A lone tryptophan sits in a loop of our target, a DUF4325 domain-containing protein from Fodinibius. How should a nanobody hold it?

Target: MSIFDKHINLRKEFDVSALNNRATAKKLVKRITSSWVNTVVLDFSDIEFASRSFLDELNSHLPHIDKEVKKTNMNASVKEMDELVQQPKDQFDSTFTKTESELLTF

Starting nanobody: QVQLVESGGGLVQAGGSLRLSCAASGAISSLNIMTWFRQAPGKEREFVAAVATSSSRTTYLPSVKGRFTISRDNAKNTVYLQMSSLKPEDTAVYYCGGITSVNAGDISDVDYWGQGTQVTVSS

This is the structural model for those sequences.
């Protein structure tokens, strides 16, 4: 059992208030997976925006990481997008390909 | 500044035991975590064990848990790695690391390194 938790403040780690792209998410995943601790806390304090592409990339890796990863201090906009990207995607490929704007019109 | 000096490495047969020492000097009150890492030829330096300097809390690389014990002698400002049931795959240069942050979880958090001590485990 690890007695050390790692806190990663994303504002400080990346020196940004907006998490915009998959490359940033890949860097974050590498930071998480290179750690010797069993629990990593991602602190979203002062992050104003996280893009769909950032969150999709991050969340695609998390089930495969042999650590407990916690997300904390997400603002409402970031939390809503995080929940959206985690919805099931099975037969939805035609829907996503066709209709991001159509989903918004519903 | 902090200086770290490892000792106690050597050649040992598989199944044997060895105790490594890391003597710390200088501004040692700034250290919150002491660590051991190791590096085999052609491989990246990998975490072995850590101990918090203000408590007895420890953590270990899973493959050494139960065989290796990290400990600290507060009076001598020395950290030990007791190695038992040694295997050829434990062969490496072992490095002592000092960390000033309490929020540490990977190699990039290590502020001070020793020069290393060779451990060779023969079959």
């Amino acid at each position: 059992m690890s007695i050390f938790d790692k806190h990663i403040n994303l504002r400080k780690e990346f020196d940004v208030s907006a998490l915009n792209n998959r490359a940033t998410a890949k860097k974050l995943v590498k930071r998480i997976t290179s750690s010797w601790v069993n629990t990593v806390v991602l602190d979203f304090s002062d992050i104003e925006f996280a893009s769909r592409s950032f969150l999709d990339e991050l969340n695609s890796h998390l089930p495969h990481i042999d650590k407990e990863v916690k997300k904390t201090n997400m603002n409402a906009s970031v939390k809503e997008m995080d929940e959206l990207v985690q919805q099931p995607k099975d037969q939805f490929d035609s829907t996503f390909t066709k209709t991001e704007s159509e989903l918004l019109t519903f | 500044q902090v200086q770290l000096v490892e000792s106690g490495g050597g050649l040992v047969q598989a199944g044997g035991s060895l105790r490594l020492s890391c003597a710390a000097s200088g501004a040692i009150s700034s250290l919150n975590i002491m660590t051991w890492f190791r590096q085999a030829p052609g491989k990246e330096r990998e975490f072995v064990a850590a101990v918090a300097t203000s408590s007895s809390r420890t953590t270990y690389l899973p493959s050494v848990k139960g065989r290796f014990t990290i400990s600290r002698d507060n009076a001598k400002n020395t950290v030990y790695l007791q190695m038992s049931s040694l295997k050829p795959e434990d062969t490496a240069v072992y490095y002592c690391g000092g960390i000033t942050s309490v929020n540490a979880g990977d190699i990039s958090d290590v502020d001070y390194w020793g020069q290393g001590t060779q451990v060779t485990v023969s079959s």

Every structure and every effect of a substitution here is computed, not measured. Numbering runs sequentially along each chain, and substitutions are always in the binder.

Initially, the binder's Phe37, Phe47 and Ile99 surround target Trp36, while CDR1 and CDR2 cover target Phe4. CDR3 adds hydrogen bonds, plus salt bridges to target Lys6 and Arg31. This is our baseline until a variant improves on it.

## Variant 1

How would predicted binding shift with Arg57→Gln, Asn103→Met and Gly105→Thr?

Result: It would likely weaken. In CDR3, Asn103 hydrogen-bonds to target Lys6 and His7, and Gly105 to target Ser35 and Trp36. The variant has no reliable placement, so we cannot tell which bonds survive.

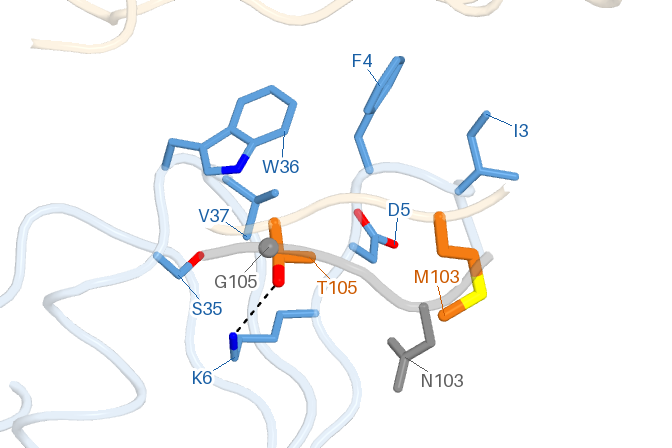
Gly105→Thr and Asn103→Met near target Lys6 and Trp36, with old side chains gray, new ones orange and target residues blue. Throughout, dashed lines are the polar contacts of just the one model drawn; a bond that most other predictions lack is treated as absent in the text.

## Variant 2

Would Ala50→Glu, Val51→Thr and Ser108→Phe make binding worse or better?

Result: Far worse, by prediction. Ala50 in CDR2 lies against target Phe4, where burying a charge is plausibly costly, but no dependable structure emerges to separate the substitutions.

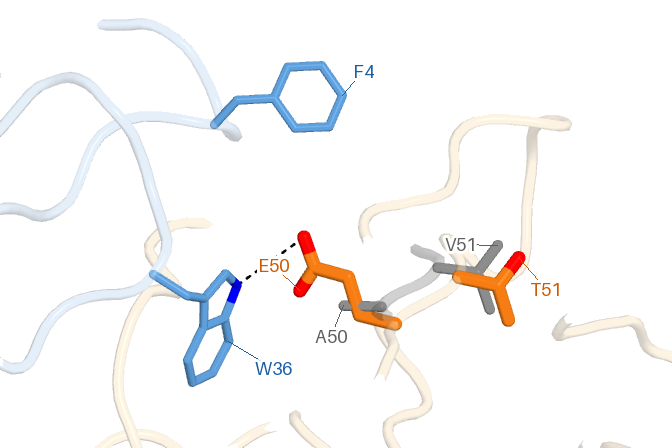
Ala50→Glu and Val51→Thr near target Phe4 and Trp36.

## Variant 3

Assume Ile33→Tyr, Asn103→Asp and Gly105→Met. Is binding predicted to drop?

Result: Yes, steeply. Ile33 in CDR1 rests on target Phe4, so a nonpolar contact and the hydrogen-bonding stretch of CDR3 change together. Where this variant sits is uncertain.

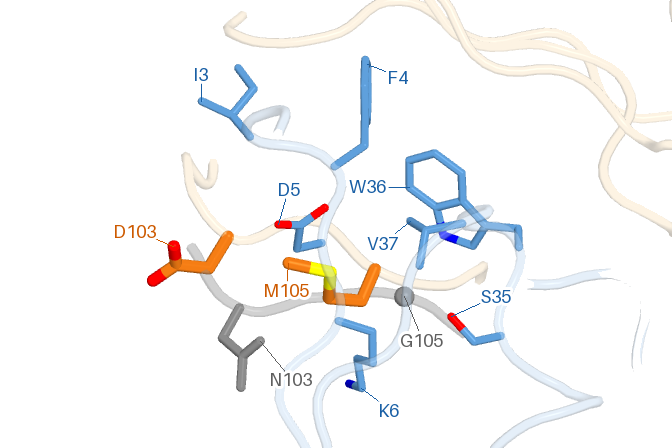
Gly105→Met and Asn103→Asp near target Lys6, Ser35 and Trp36.

## Variant 4

What happens to predicted binding with Arg57→Val, Asn103→Trp and Asp109→Ser?

Result: It weakens greatly, and no clear complex emerges. Serine cannot keep Asp109's salt bridges to target Lys6 and Arg31, which may be part of the cost.

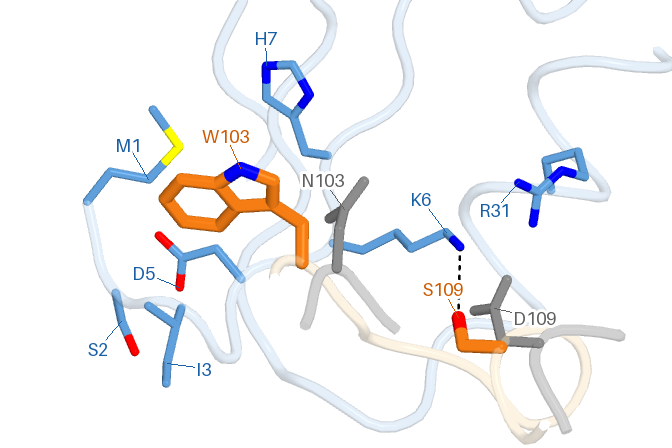
Asn103→Trp and Asp109→Ser near target Lys6, His7 and Arg31.

## Variant 5

Would Arg57→Ser, Ala104→Tyr and Gly105→Leu make binding worse or better?

Result: Better, by prediction, and this becomes the baseline. Where Ala104 only grazed the target, Tyr104 leans on target Ile3, hydrogen-bonds to that residue's backbone, and bonds through its own backbone to target Trp36. Leu105 keeps glycine's backbone bond to Trp36 and nestles against target Phe4, Lys6 and Val37. Position 57 stays peripheral.

The binder also shifts: Ala50 meets target Trp36, framework Tyr60 and Pro62 reach target Asn38, Ala52 leaves target Phe4, and Asn103 leaves target His7. Added nonpolar burial probably helps, and position 105 evidently has room for a side chain.

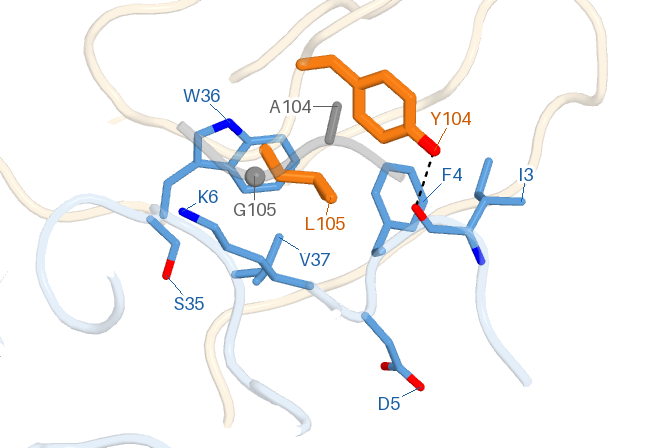
Gly105→Leu and Ala104→Tyr near target Ile3, Phe4, Trp36 and Val37.

## Variant 6

Assume Ile28→Leu, Ile33→Leu and Thr53→Ser. Is binding predicted to drop?

Result: Yes. Leu33 keeps target Phe4 and, along with Thr59, gains target Trp36, which Ile99 loses. Positions 28 and 53 make no lasting contact. This exchange does not clearly explain the decline.

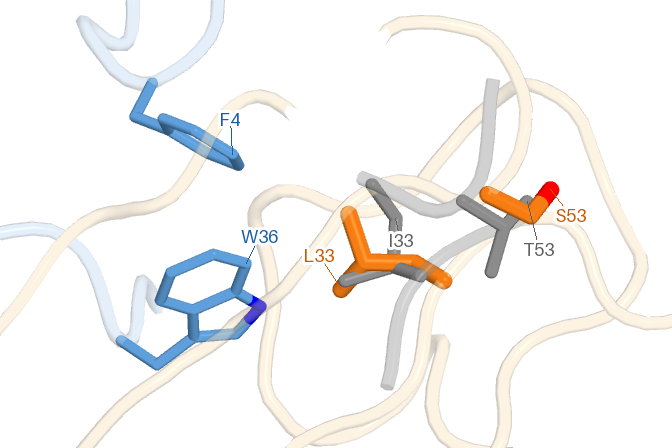
Ile33→Leu and Thr53→Ser with target Phe4 and Trp36.

## Variant 7

How would predicted binding shift with Ser55→Met, Ser57→His and Asp106→Pro?

Result: It would likely weaken sharply. Asp106 pairs with target Lys6 and Arg31 in the baseline. Proline removes the charge and constrains the backbone, a plausible cause, though CDR2 changes too and the new placement is unresolved.

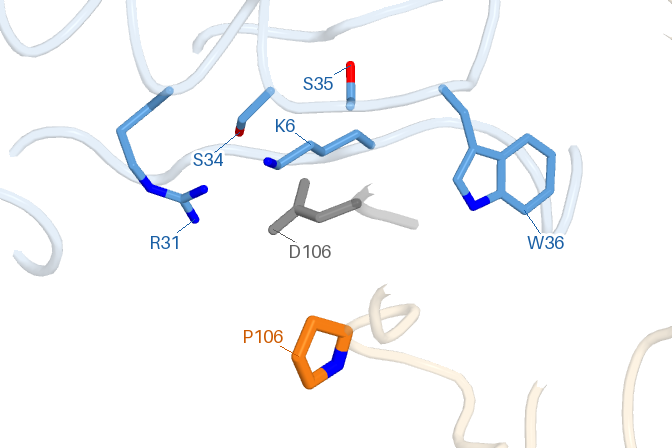
Asp106→Pro, laid onto the baseline pose, near target Lys6, Arg31 and Ser34.

## Variant 8

Would Ile33→Leu with Ile99→Ala make binding worse or better?

Result: Better, as modelled, giving a new baseline. Position 33 moves from target Phe4 to target Trp36, which the shorter Ala99 releases. Thr59 also gains Trp36, and Ala52 and Ser57 settle against Phe4, although Tyr104 loses target Ile3.

Recall that Leu33 appeared in a losing variant that kept Ile99. Perhaps trimming position 99 lets leucine fit comfortably beside the ring.

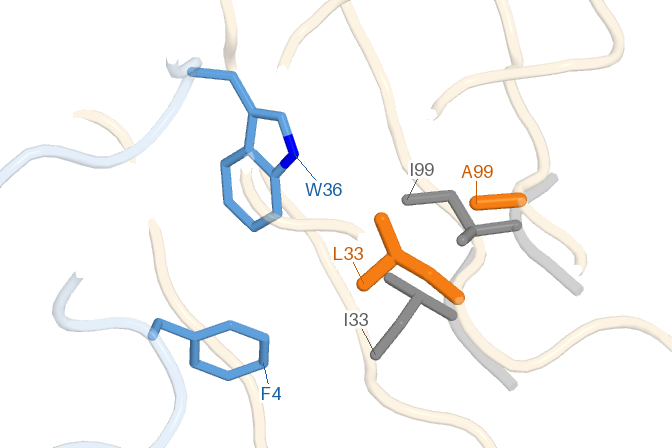
Ile33→Leu and Ile99→Ala near target Phe4 and Trp36.

## Variant 9

Assume Ile28→Leu and Asn32→Lys. Is binding predicted to drop?

Result: Yes, severely, leaving no trustworthy placement. Neither CDR1 position holds the target in the baseline, so contacts offer no explanation.

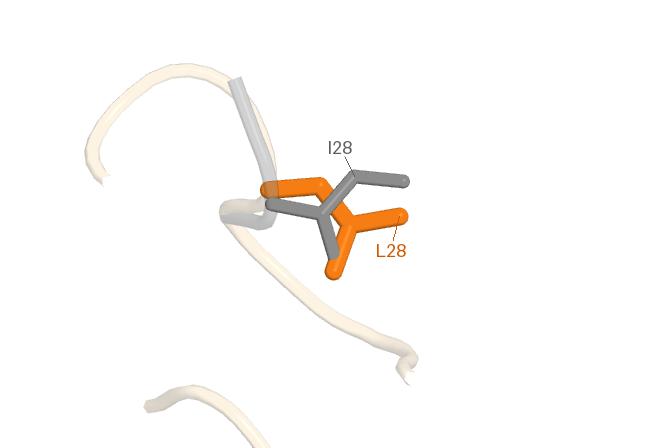
Ile28→Leu, laid onto the baseline pose, with no target residue nearby.

## Variant 10

How would predicted binding respond to Asn32→Lys, Ser108→Ala and Val110→Ile?

Result: It would likely weaken greatly. Of these, only Ile110 even brushes the target, at Trp36. Elsewhere, Ala52 and Ser57 let go of target Phe4, while Leu33 gains it and CDR3 adds hydrogen bonds. The harm may be indirect, through a loosened CDR2.

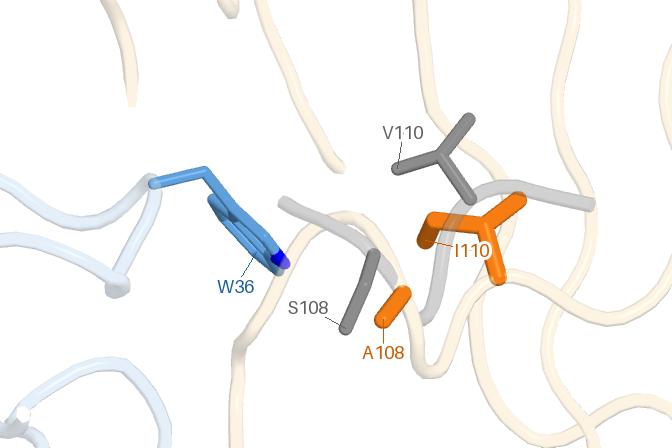
Val110→Ile and Ser108→Ala with target Trp36.

## Variant 11

Would Asn32→Lys with Asn103→Asp make binding worse or better?

Result: Far worse, by prediction, with no settled complex. Neither position has a lasting contact in this baseline. Lys32 recurs in large losses, making it suspect, though it never appears alone.

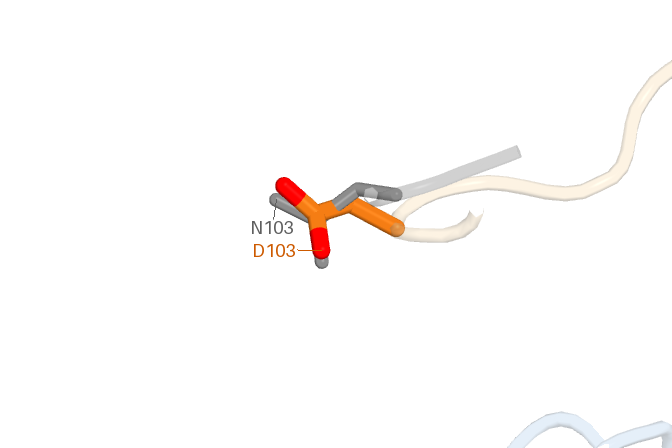
Asn103→Asp, laid onto the baseline pose, with no target residue nearby.

## Variant 12

Assume Thr53→Ser and Val110→Ile. Is binding predicted to drop?

Result: No, it stays about level, and the baseline stands. Position 53 remains off the interface, and isoleucine's extra carbon only skims target Trp36.

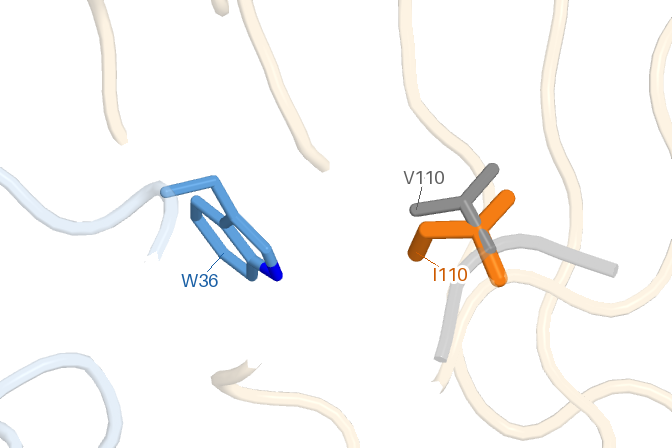
Val110→Ile beside target Trp36.

## Variant 13

How would predicted binding shift with Ser55→Gly and Asn103→Asp?

Result: It would likely fall a long way. Gly55 loses a faint touch on target Ile3, and Asp103 holds nothing. Leu33 replaces Ala52 against target Phe4, echoing variant 10, but such modest changes hardly explain the size of the loss.

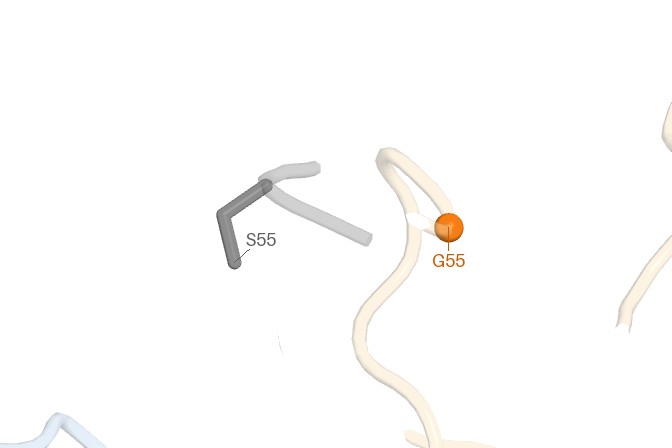
Ser55→Gly, with the baseline binder laid onto the new pose and no target residue nearby.

## Variant 14

Would Tyr104→His, Leu105→Asn and Asp106→Asn make binding worse or better?

Result: Much worse, as modelled, with no credible placement. Tyr104 and Leu105 cover target Phe4, and Leu105 also meets target Trp36 and Val37. More polar replacements probably suit that greasy patch poorly, while neutral Asn106 cannot form salt bridges with target Lys6 and Arg31.

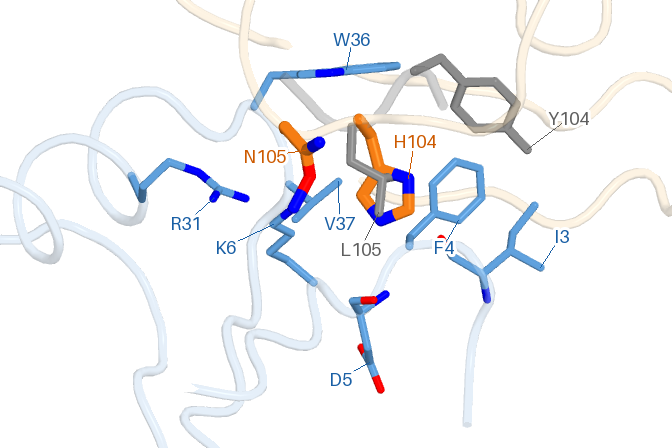
Leu105→Asn and Tyr104→His near target Phe4, Lys6, Trp36 and Val37.

## Variant 15

Assume Ala50→Leu, Thr58→Glu and Thr59→Leu. Is binding predicted to drop?

Result: Yes, heavily. Ala50 and Thr59 already touch target Trp36, and Thr59 touches target Phe4 too. Leucines may crowd those rings, though without a reliable structure we cannot exclude the charge at Glu58.

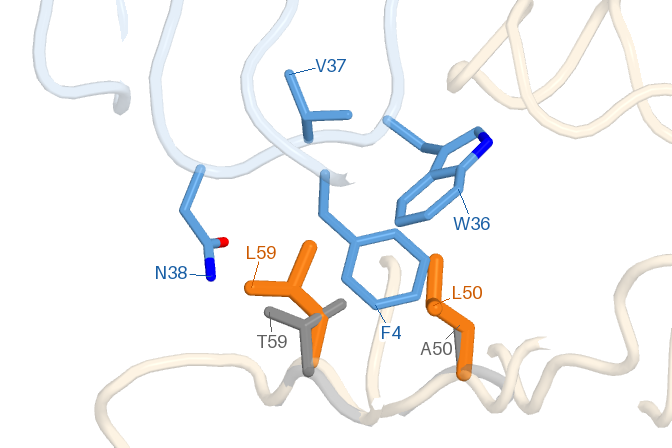
Thr59→Leu and Ala50→Leu, laid onto the baseline pose, near target Phe4 and Trp36.

## Variant 16

What happens to predicted binding with Leu33→Ile, Ser55→Gly and Val110→Ile?

Result: It weakens. Ile33 touches target Phe4 as well as Trp36, Ile110 grazes Trp36, and Gly55 drifts from target Ile3. Contacts leave the loss unexplained, although Gly55 also accompanied the decline in variant 13.

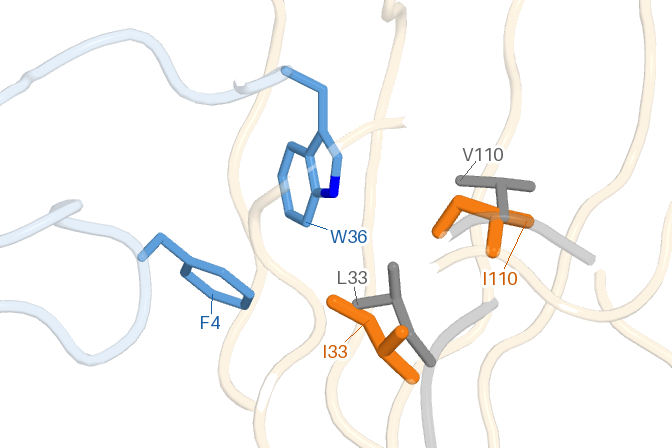
Leu33→Ile and Val110→Ile near target Phe4 and Trp36.

## Variant 17

Would Thr35→Ser with Asn103→Asp make binding worse or better?

Result: Far worse, by prediction. Neither binder position steadily engages the target, and the variant cannot be placed with assurance, so the cause stays open.

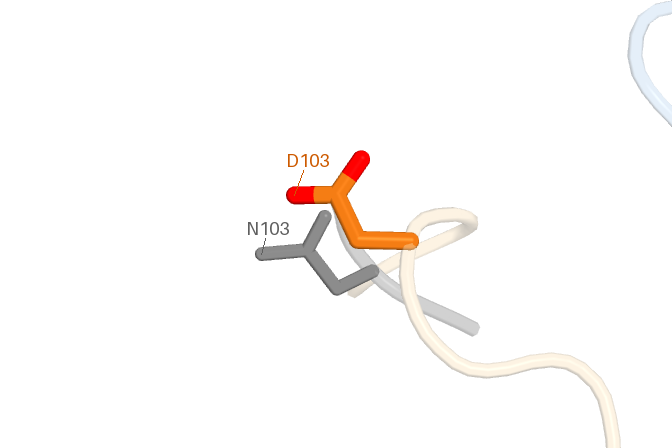
Asn103→Asp, laid onto the baseline pose, with no target residue nearby.

## Variant 18

Assume Ser101→Gly, Asn103→Asp and Val110→Ile. Is binding predicted to drop?

Result: No, it is predicted to rise, and all three are kept. Contacts do not say why, since only Ile110 even brushes target Trp36. Asp103 previously accompanied large losses and Ile110 no gain, so perhaps flexible Gly101 lets CDR3 accommodate them, but no variant isolates it.

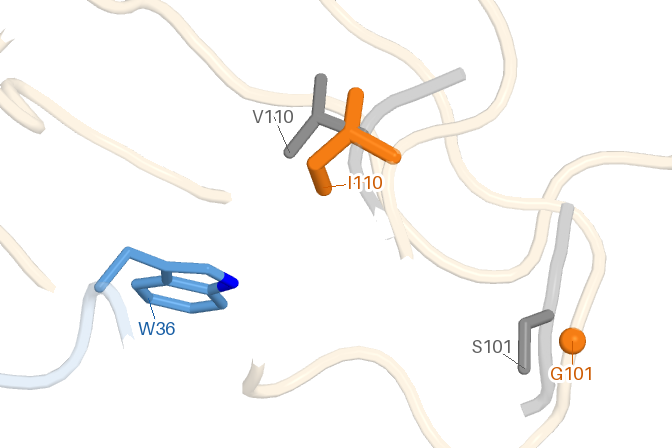
Val110→Ile and Ser101→Gly with target Trp36.

## What does this target want?

Variant 18 is the best overall, predicted to bind far better than the starting nanobody. It carries Ile33→Leu, Arg57→Ser, Ile99→Ala, Ser101→Gly, Asn103→Asp, Ala104→Tyr, Gly105→Leu and Val110→Ile.

Final nanobody: QVQLVESGGGLVQAGGSLRLSCAASGAISSLNLMTWFRQAPGKEREFVAAVATSSSSTTYLPSVKGRFTISRDNAKNTVYLQMSSLKPEDTAVYYCGGATGVDYLDISDIDYWGQGTQVTVSS

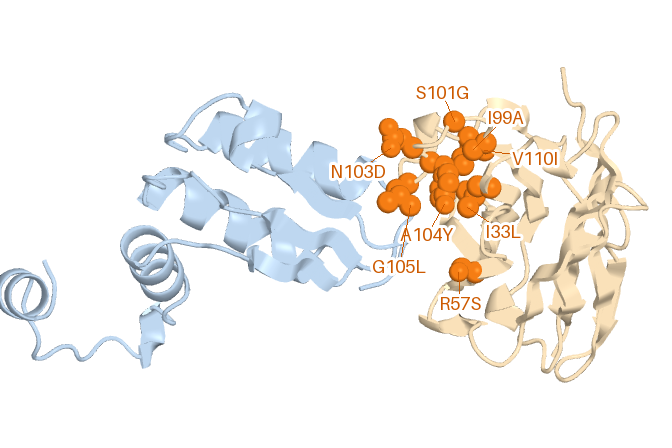
The final complex, with the target pale blue, the binder pale orange and side chains that differ from the start as orange spheres.

The predictions favor a largely nonpolar cradle for target Trp36, built from the binder's Leu33, Phe37, Phe47, Ala50 and Thr59, and small side chains at 52, 57 and 59 against target Phe4. In CDR3, they favor aromatic Tyr104 and aliphatic Leu105, which cover Phe4 while their backbones hydrogen-bond to Trp36. An acid at 106 complements target Lys6 and Arg31, and Ile107 lies along target Ser34 to Trp36, pairing backbones with Ser34.

Because substitutions come in groups, the warnings are tentative. The predictions disfavor bulk or charge at binder position 50, bulk at 59, more polar residues at 104 and 105, and losing the acid at 106. They also argue against Lys32 and Gly55, even though neither steadily touches the target.